User: The target is an RND transporter from Azoarcus taiwanensis, possibly just one domain of it.

Target sequence: MWKMTGKTLAAMLATTLISVAAHADGHLPEVEAEVRRIDQNAGKITLRHGNIPNLDMPPMTMVFQVEEKALLDGIAVGDQVVVTIEQVEGAYTLKSIRTHAP

Starting nanobody, numbered sequentially like the target: QVQLVETGGGLVQTGGSLRLSCKASGRTIEFSTMGWFRQAPGKERDFVAKIWPFGGMTTYADSVKGRFTISRDNASNMVYLLMNNLKPEDTAVYYCAAATIEDVDGNFVEESTYWGQGTQVTVSS

In silico complex, binder last:
């Protein structure tokens, strides 16, 4: 079971300077998010995320599956993170995640 | 929490139109995905339409695409379903729903979902 101290919502949005060519060649735009829940056994993470440009998805809270459960190692509820997201066979999928340095 | 009240249901002839309204109170729906569902007698509740926060993407059940339009007005905390070219199989109780969390397939996560009490739509032959 994971626990986190209280979190501020102020850091949910960041502008990622990613060129259109990078998007077209599979480089996914980075998105800031807050970790709301982790289900390590199911390989799922719930994020309150900023705008996801490659999906035309506005800021919202969504459950994402992970490609590999190891991506969630070292991630805790309440963490501010930077993620990349893509839709894989109809499912919203976390492609990368790292903690946002304080 | 959020309370949702649907209005605009009624009896209408095949080929007719209705506009359902859903008034949300308690909290703003700005950050919620809003949806319409329907339940015919003896059947399970079925998805009809949803619209992402901030007037984002809309999604429709195949059976209503091209006939129904979901829209939202965050300033008035309202959600609408414009139903055109109604058919007898559209007869159901229609429910407004608000969800703050969607799952990996885009379905509403139940513990984050609030439901209205429903409004009856009856489409006569």
């Amino acid at each position: 079971m994971w626990k986190m101290t209280g979190k501020t919502l102020a850091a949910m949005l960041a502008t990622t300077l990613i060129s259109v060519a990078a998007h077209a060649d599979g480089h996914l735009p980075e998105v800031e998010a807050e970790v709301r829940r982790i289900d390590q056994n199911a390989g799922k993470i719930t994020l309150r995320h900023g705008n996801i440009p490659n999906l035309d998805m506005p800021p919202m809270t969504m459950v994402f599956q992970v490609e590999e459960k190891a991506l969630l190692d070292g991630i805790a509820v309440g963490d501010q993170v930077v993620v990349t997201i893509e839709q894989v066979e109809g499912a919203y999928t976390l492609k990368s995640i790292r903690t946002h340095a304080p | 929490q959020v309370q949702l009240v649907e209005t605009g249901g009624g009896l209408v002839q095949t080929g007719g139109s209705l506009r359902l309204s859903c008034k949300a109170s308690g909290r703003t729906i700005e950050f919620s995905t809003m949806g319409w569902f329907r339940q015919a007698p003896g059947k399970e509740r079925d998805f009809v339409a949803k619209i992402w926060p901030f007037g984002g993407m809309t999604t429709y059940a195949d059976s209503v695409k091209g006939r129904f339009t979901i829209s939202r007005d965050n300033a008035s905390n309202m959600v609408y379903l414009l139903m055109n070219n109604l058919k007898p199989e559209d007869t159901a109780v229609y429910y407004c729903a608000a969800a703050t969390i969607e799952d990996v397939d885009g379905n509403f996560v139940e513990e984050s979902t609030y439901w209205g009490q429903g409004t009856q739509v009856t489409v006569s032959s």

Reply: All structures and binding changes here are a computational model's predictions, not observations.

User: What does F54L + V104S do in the first round?

Reply: It scores above the starting design and becomes the incumbent. In CDR2, Leu54 keeps Phe54's contact with target Pro58 but loses Pro59. In CDR3, Val104 lay against target Val63, Phe64 and Gln65. As the pose shifts, Ser104 keeps Phe64 and a backbone hydrogen bond to Tyr92, and adds a backbone bond to Val63 and a hydrogen bond to Lys44. A smaller side chain may let the backbones pair more closely, though neither mutation is isolated.

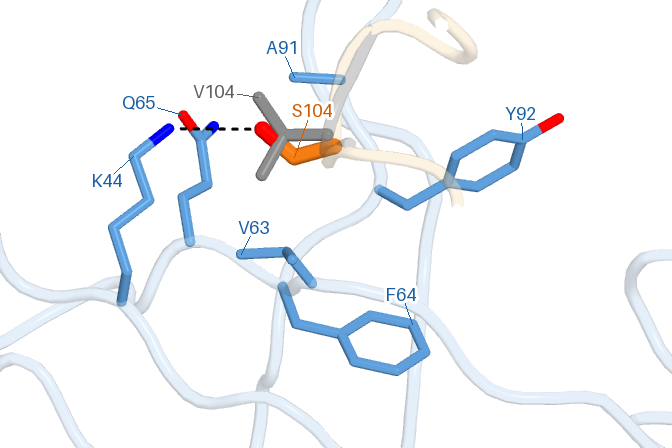
V104S near target Lys44, Val63, Phe64 and Tyr92, with the old side chain gray, the new one orange and target residues blue. Each close-up shows one of several predicted models, with close polar atoms joined by dashes; the text follows the consensus of the predictions, so the two can differ.

User: What about W52Y + S104V?

Reply: The calculation strongly disfavors it and finds no reliable pose. Trp52 in CDR2 had covered target Met57, Pro58, Met60 and Tyr92, a largely nonpolar patch that tyrosine may fill less well. Valine also removes the serine hydroxyl, but the starting design docked with Val104.

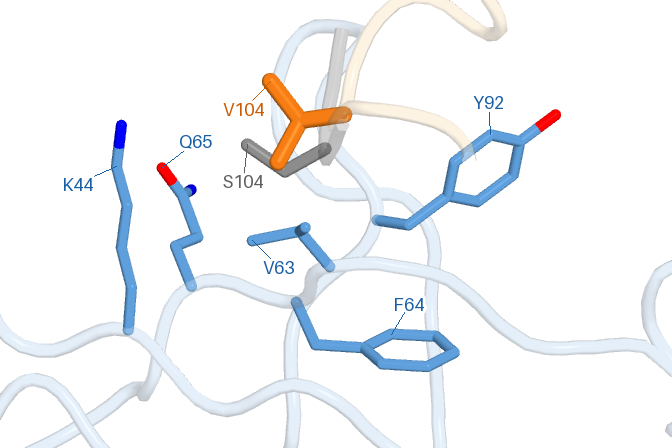
S104V beside target Lys44, Val63, Phe64 and Tyr92.

User: And W52F + D103Y?

Reply: This scores far below the incumbent, with its placement uncertain. Phenylalanine shrinks the ring at 52, while tyrosine adds bulk in CDR3, where Asp103 only grazed target Met62, Val63 and Tyr92. Either could be responsible.

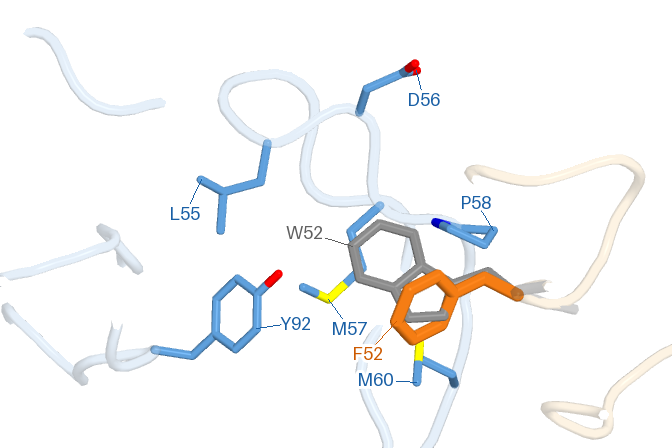
W52F overlaid on the earlier pose, near target Met57, Pro58, Met60 and Tyr92.

User: How does L54F + D105N fare?

Reply: It is predicted to boost binding and becomes the incumbent, carrying Ser104 forward. The restored Phe54 touches target Pro59 as well as Pro58, and aromatic rings often stack well on prolines. Asn105 removes a negative charge from CDR3 and brushes target Gly90 and Ala91, where Asp105 brushed only Ala91. Their shares of the gain cannot be separated.

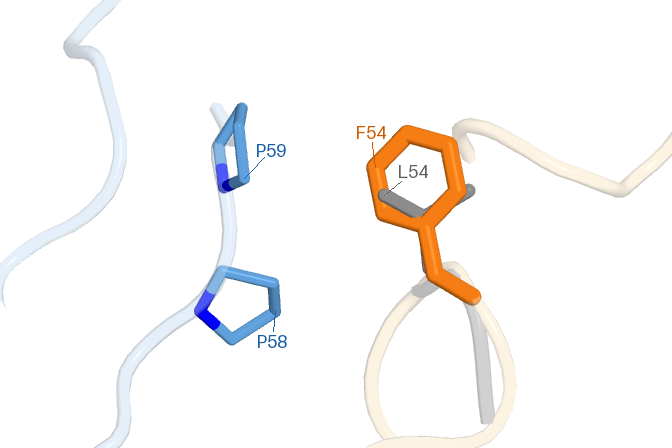
L54F beside target Pro58 and Pro59.

User: What happens with I29L + S104L?

Reply: The pair is predicted to be highly deleterious, and the model cannot place it confidently. Ile29 in CDR1 had no lasting target contact. Ser104 sat against target Phe64, bonded through its backbone to Val63 and Tyr92, so leucine may crowd that pairing.

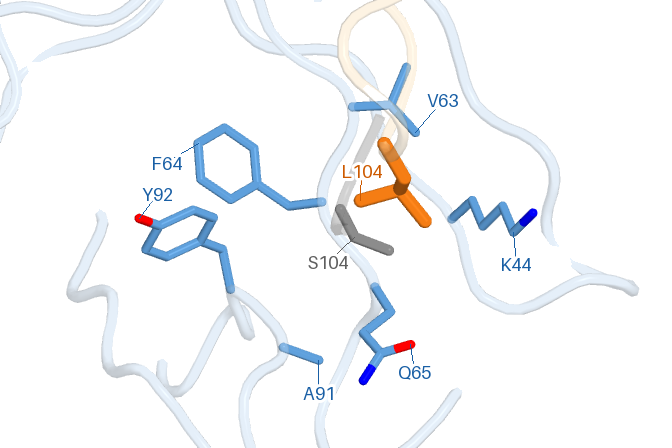
S104L near target Val63, Phe64 and Tyr92.

User: What does M57K + I101Y give?

Reply: It scores far lower, without a dependable pose. The binder's Met57 in CDR2 only skimmed target Leu55 and Asp56, while Ile101 in CDR3 rested on target Thr61. The new charge or the large ring could be the difficulty.

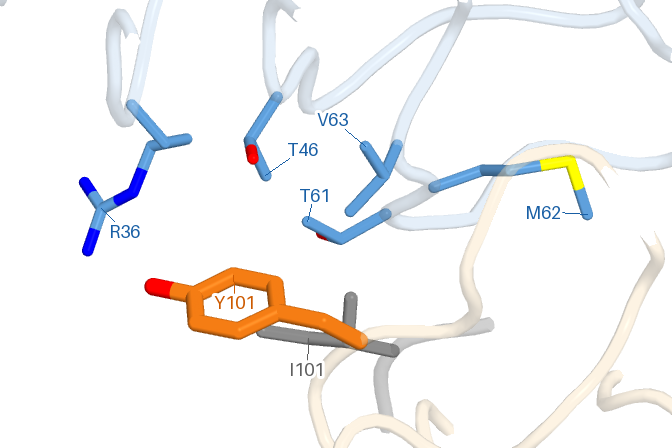
I101Y near target Thr46, Thr61 and Val63.

User: How about I101F + S104N?

Reply: Predicted binding falls sharply, and the docking is unresolved. Both mutations enlarge CDR3 residues that lie against the target, Ile101 at Thr61 and Ser104 at Phe64. Crowding is plausible at either.

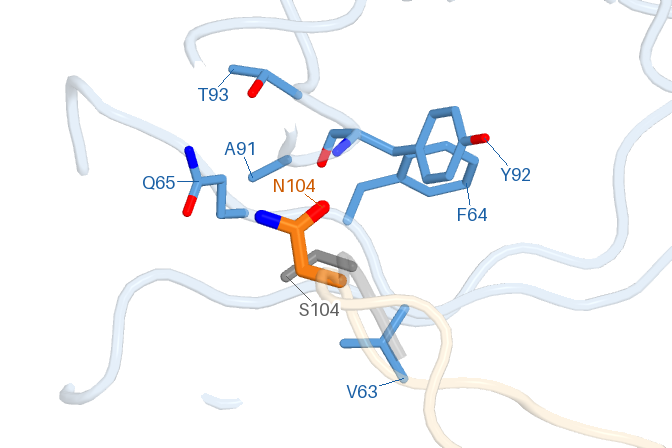
S104N overlaid on the earlier pose, near target Val63, Phe64 and Tyr92.

User: What if both get smaller, with I101T + S104G?

Reply: That is strongly disfavored too. Thr101 still meets target Thr61, but with less nonpolar surface. Gly104 keeps the backbone bond to target Val63, losing the one to Tyr92 and the Phe64 contact. Glycine's flexibility may loosen the loop, so smallness alone seems insufficient.

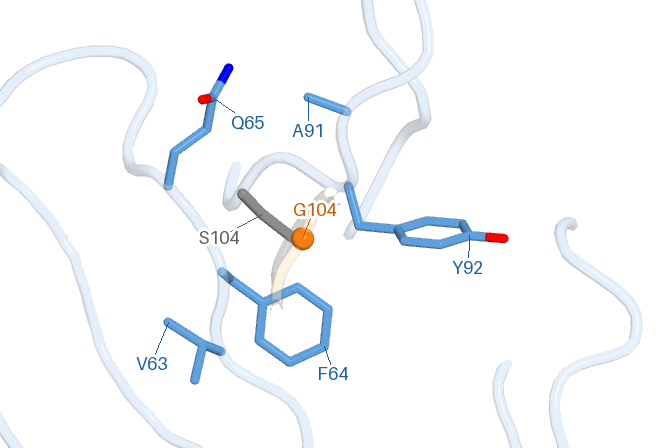
S104G beside target Val63, Phe64 and Tyr92.

User: And I101F + V109F?

Reply: It lands far below the incumbent, and no trustworthy pose emerges. Ile101 contacted target Thr61, and Val109, also in CDR3, was at the fringe of target Val63. The added rings may not fit along this strand.

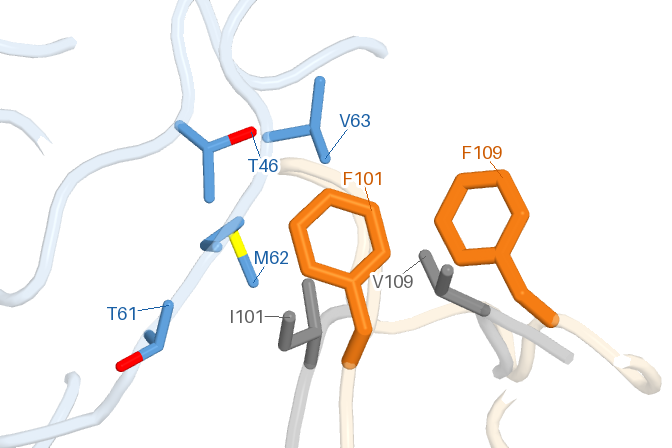
I101F + V109F overlaid on the earlier pose, near target Thr61 and Val63.

User: What comes of P53S + I101G?

Reply: It is predicted to diminish binding greatly, leaving the pose in doubt. Pro53 in CDR2 leaned on target Met60, and Ile101 on target Thr61. Both replacements remove nonpolar surface and free the backbone, which may unsettle the loops.

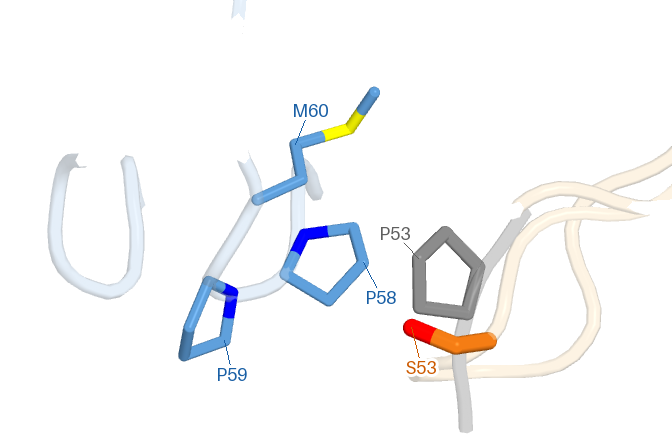
P53S overlaid on the earlier pose, near target Pro58, Pro59 and Met60.

User: How does T100R + I101L compare?

Reply: It scores far below the incumbent. Arg100 in CDR3, like the threonine, hardly reaches target Thr61. Leu101 extends from Thr61 to target Met62 and Val63, but neighboring Glu102 loses its backbone hydrogen bond to Thr61. That pairing may matter more than extra side-chain contact.

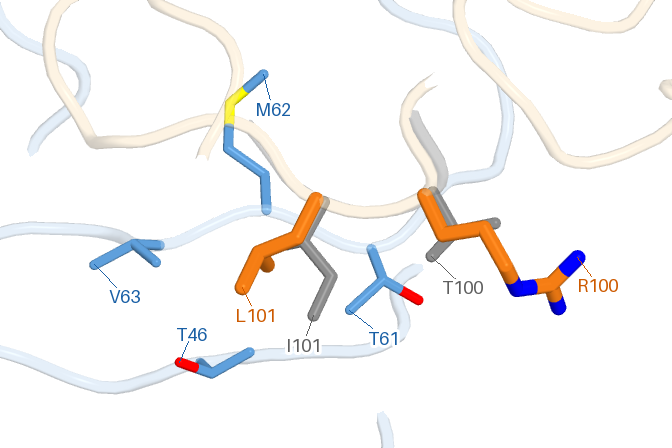
T100R + I101L beside target Thr61, Met62 and Val63.

User: What about W52F + E111S?

Reply: The calculation disfavors it heavily. Phe52 retains target Met57, Pro58 and Met60 but misses Tyr92, which tryptophan reached. In CDR3, Glu111 formed a salt bridge with target Arg37, whereas the short, neutral Ser111 makes no stable contact. Both losses could contribute.

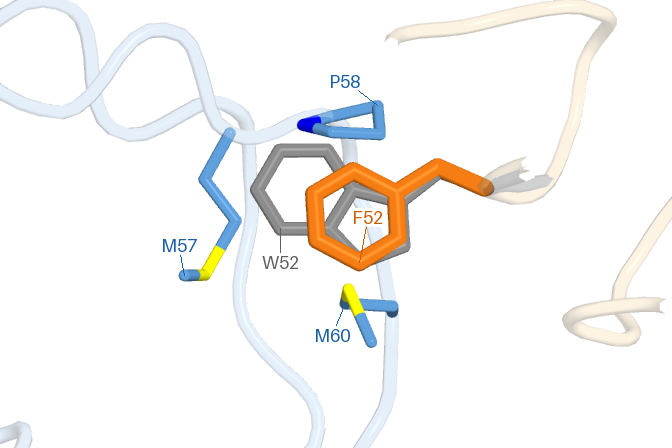
W52F with the old binder overlaid on the new pose, near target Met57, Pro58 and Met60.

User: And E102F + S104V?

Reply: This is predicted to be very deleterious, with no settled pose. Glu102 lay along target Met60 and Met62, its backbone bonded to Thr61 and Val63. Phenylalanine could suit methionines chemically, but its bulk may disturb that pairing, and Val104 alters the same stretch.

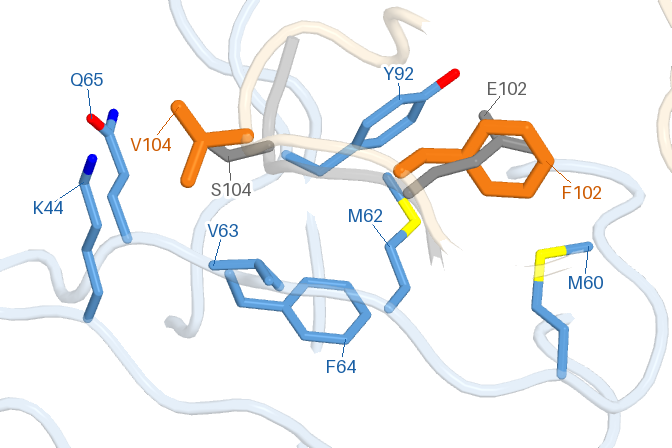
E102F + S104V near target Met60, Met62, Val63 and Phe64.

User: What does P53E + T100S do?

Reply: It scores much lower. Glu53 gives up proline's contact with target Met60, which the binder's Ser32 now touches. Trp52 also loses target Tyr92 and Phe54 loses target Pro59, while Ser100 stays marginal at target Thr61. This suggests that proline helps position its aromatic neighbors.

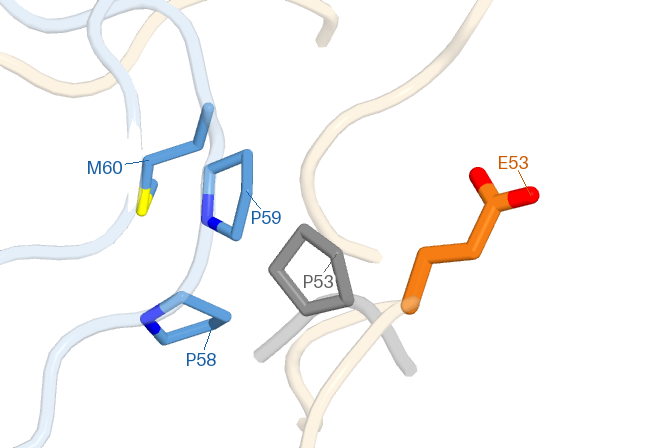
P53E beside target Pro58, Pro59 and Met60.

User: How about P53K + N105Y?

Reply: It scores below the incumbent. Lys53 trades target Met60 for Pro58 and Pro59, hydrogen bonding to the Pro59 backbone, while Phe54 loses Pro59. Tyr105 presses on target Gly90 and Ala91, which asparagine only brushed. The new contacts apparently fail to repay the lost ones.

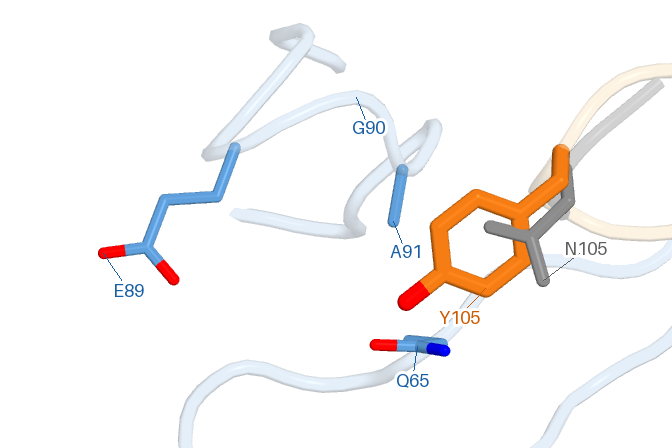
N105Y near target Gly90 and Ala91.

User: And P53L + E102D?

Reply: Predicted binding drops steeply, and the pose is unreliable. Both original residues touched target Met60. Leucine stays nonpolar but lacks proline's rigidity, and aspartate keeps the charge on a shorter chain that may cover target Met60 and Met62 poorly.

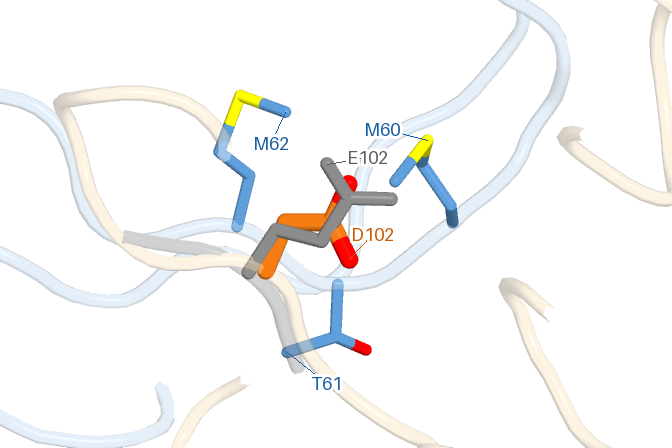
E102D overlaid on the earlier pose, near target Met60, Thr61 and Met62.

User: What happens with M57H + E102G?

Reply: It is strongly disfavored, and the nanobody docks differently. Binder residue 57, formerly near target Leu55 and Asp56, now contacts and hydrogen bonds to target Gln87. Gly102 only skims target Met62 and Val63, without the backbone bonds. The glutamate side chain may help hold that backbone in place.

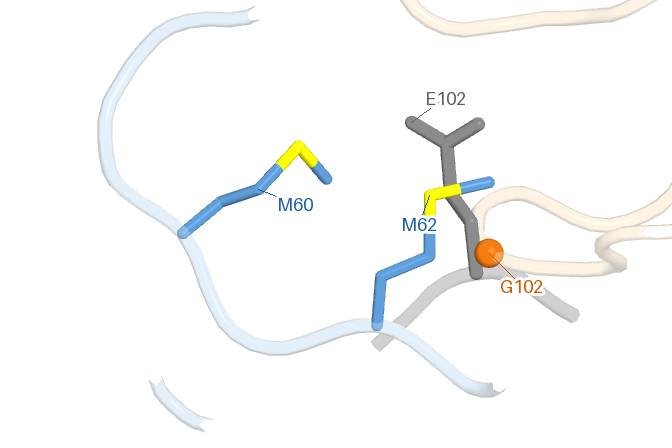
E102G near target Met60 and Met62.

User: What does D103M + N105W give?

Reply: It falls far below the incumbent, with no credible placement. Asp103 lightly touched target Met62 and Val63, and Asn105 target Gly90 and Ala91. Those faint contacts don't explain the result, though bulk on either side of Ser104 might distort the loop.

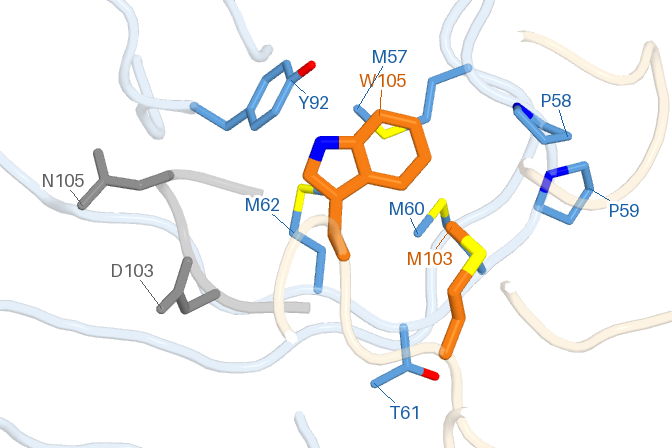
D103M + N105W overlaid on the earlier pose, near target Met60, Met62 and Tyr92.

User: And T33I + T100D?

Reply: It is predicted to diminish binding substantially. Ile33 in CDR1 sits more firmly against target Met60 than threonine did, and Asp100 remains at the edge of target Thr61. The contacts leave this loss unexplained.

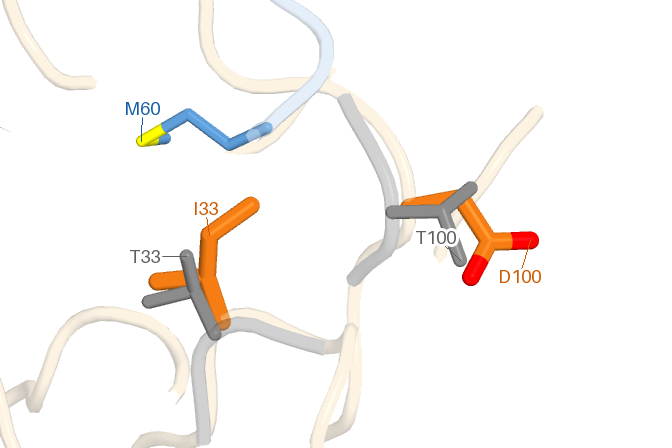
T33I + T100D near target Met60.

User: Which design is best overall?

Reply: The incumbent from round four, which differs from the start by V104S + D105N. It scores far above the starting design, with a confidently predicted interface.

Final sequence: QVQLVETGGGLVQTGGSLRLSCKASGRTIEFSTMGWFRQAPGKERDFVAKIWPFGGMTTYADSVKGRFTISRDNASNMVYLLMNNLKPEDTAVYYCAAATIEDSNGNFVEESTYWGQGTQVTVSS

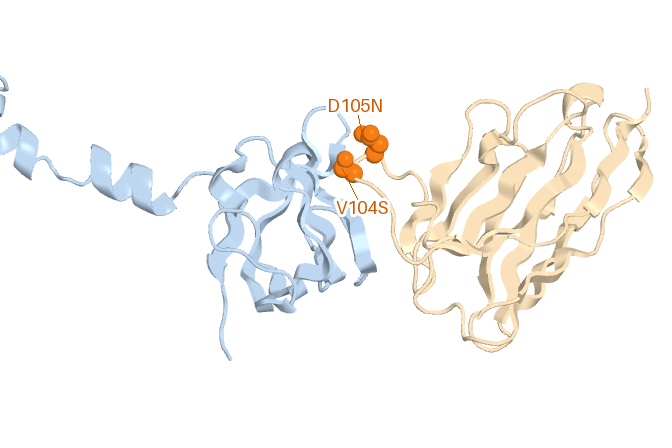
The final complex, with the target pale blue, the binder pale orange and side chains that differ from the start as orange spheres.

User: What does this target want from a binder?

Reply: The predictions favor a CDR3 that pairs backbone to backbone with the target's strands, through Glu102 to Thr61 and Val63, and through Ser104 to Val63 and Tyr92. They prefer a small residue other than glycine at 104, glutamate's long chain over target Met60 and Met62, and isoleucine at 101 against target Thr61. An acidic residue at 111 pairs with target Arg37, and the best design has neutral asparagine at 105.

In CDR2, they favor a large tryptophan at 52 spanning target Met57, Pro58, Met60 and Tyr92, a rigid proline at 53 against Met60, and phenylalanine at 54 on Pro58 and Pro59.

They disfavor smaller rings at 52, replacing Pro53, bulky or glycine substitutions in the paired stretch of CDR3, and added contacts that displace existing ones. Because every mutation came with a partner, these single-position preferences remain inferences.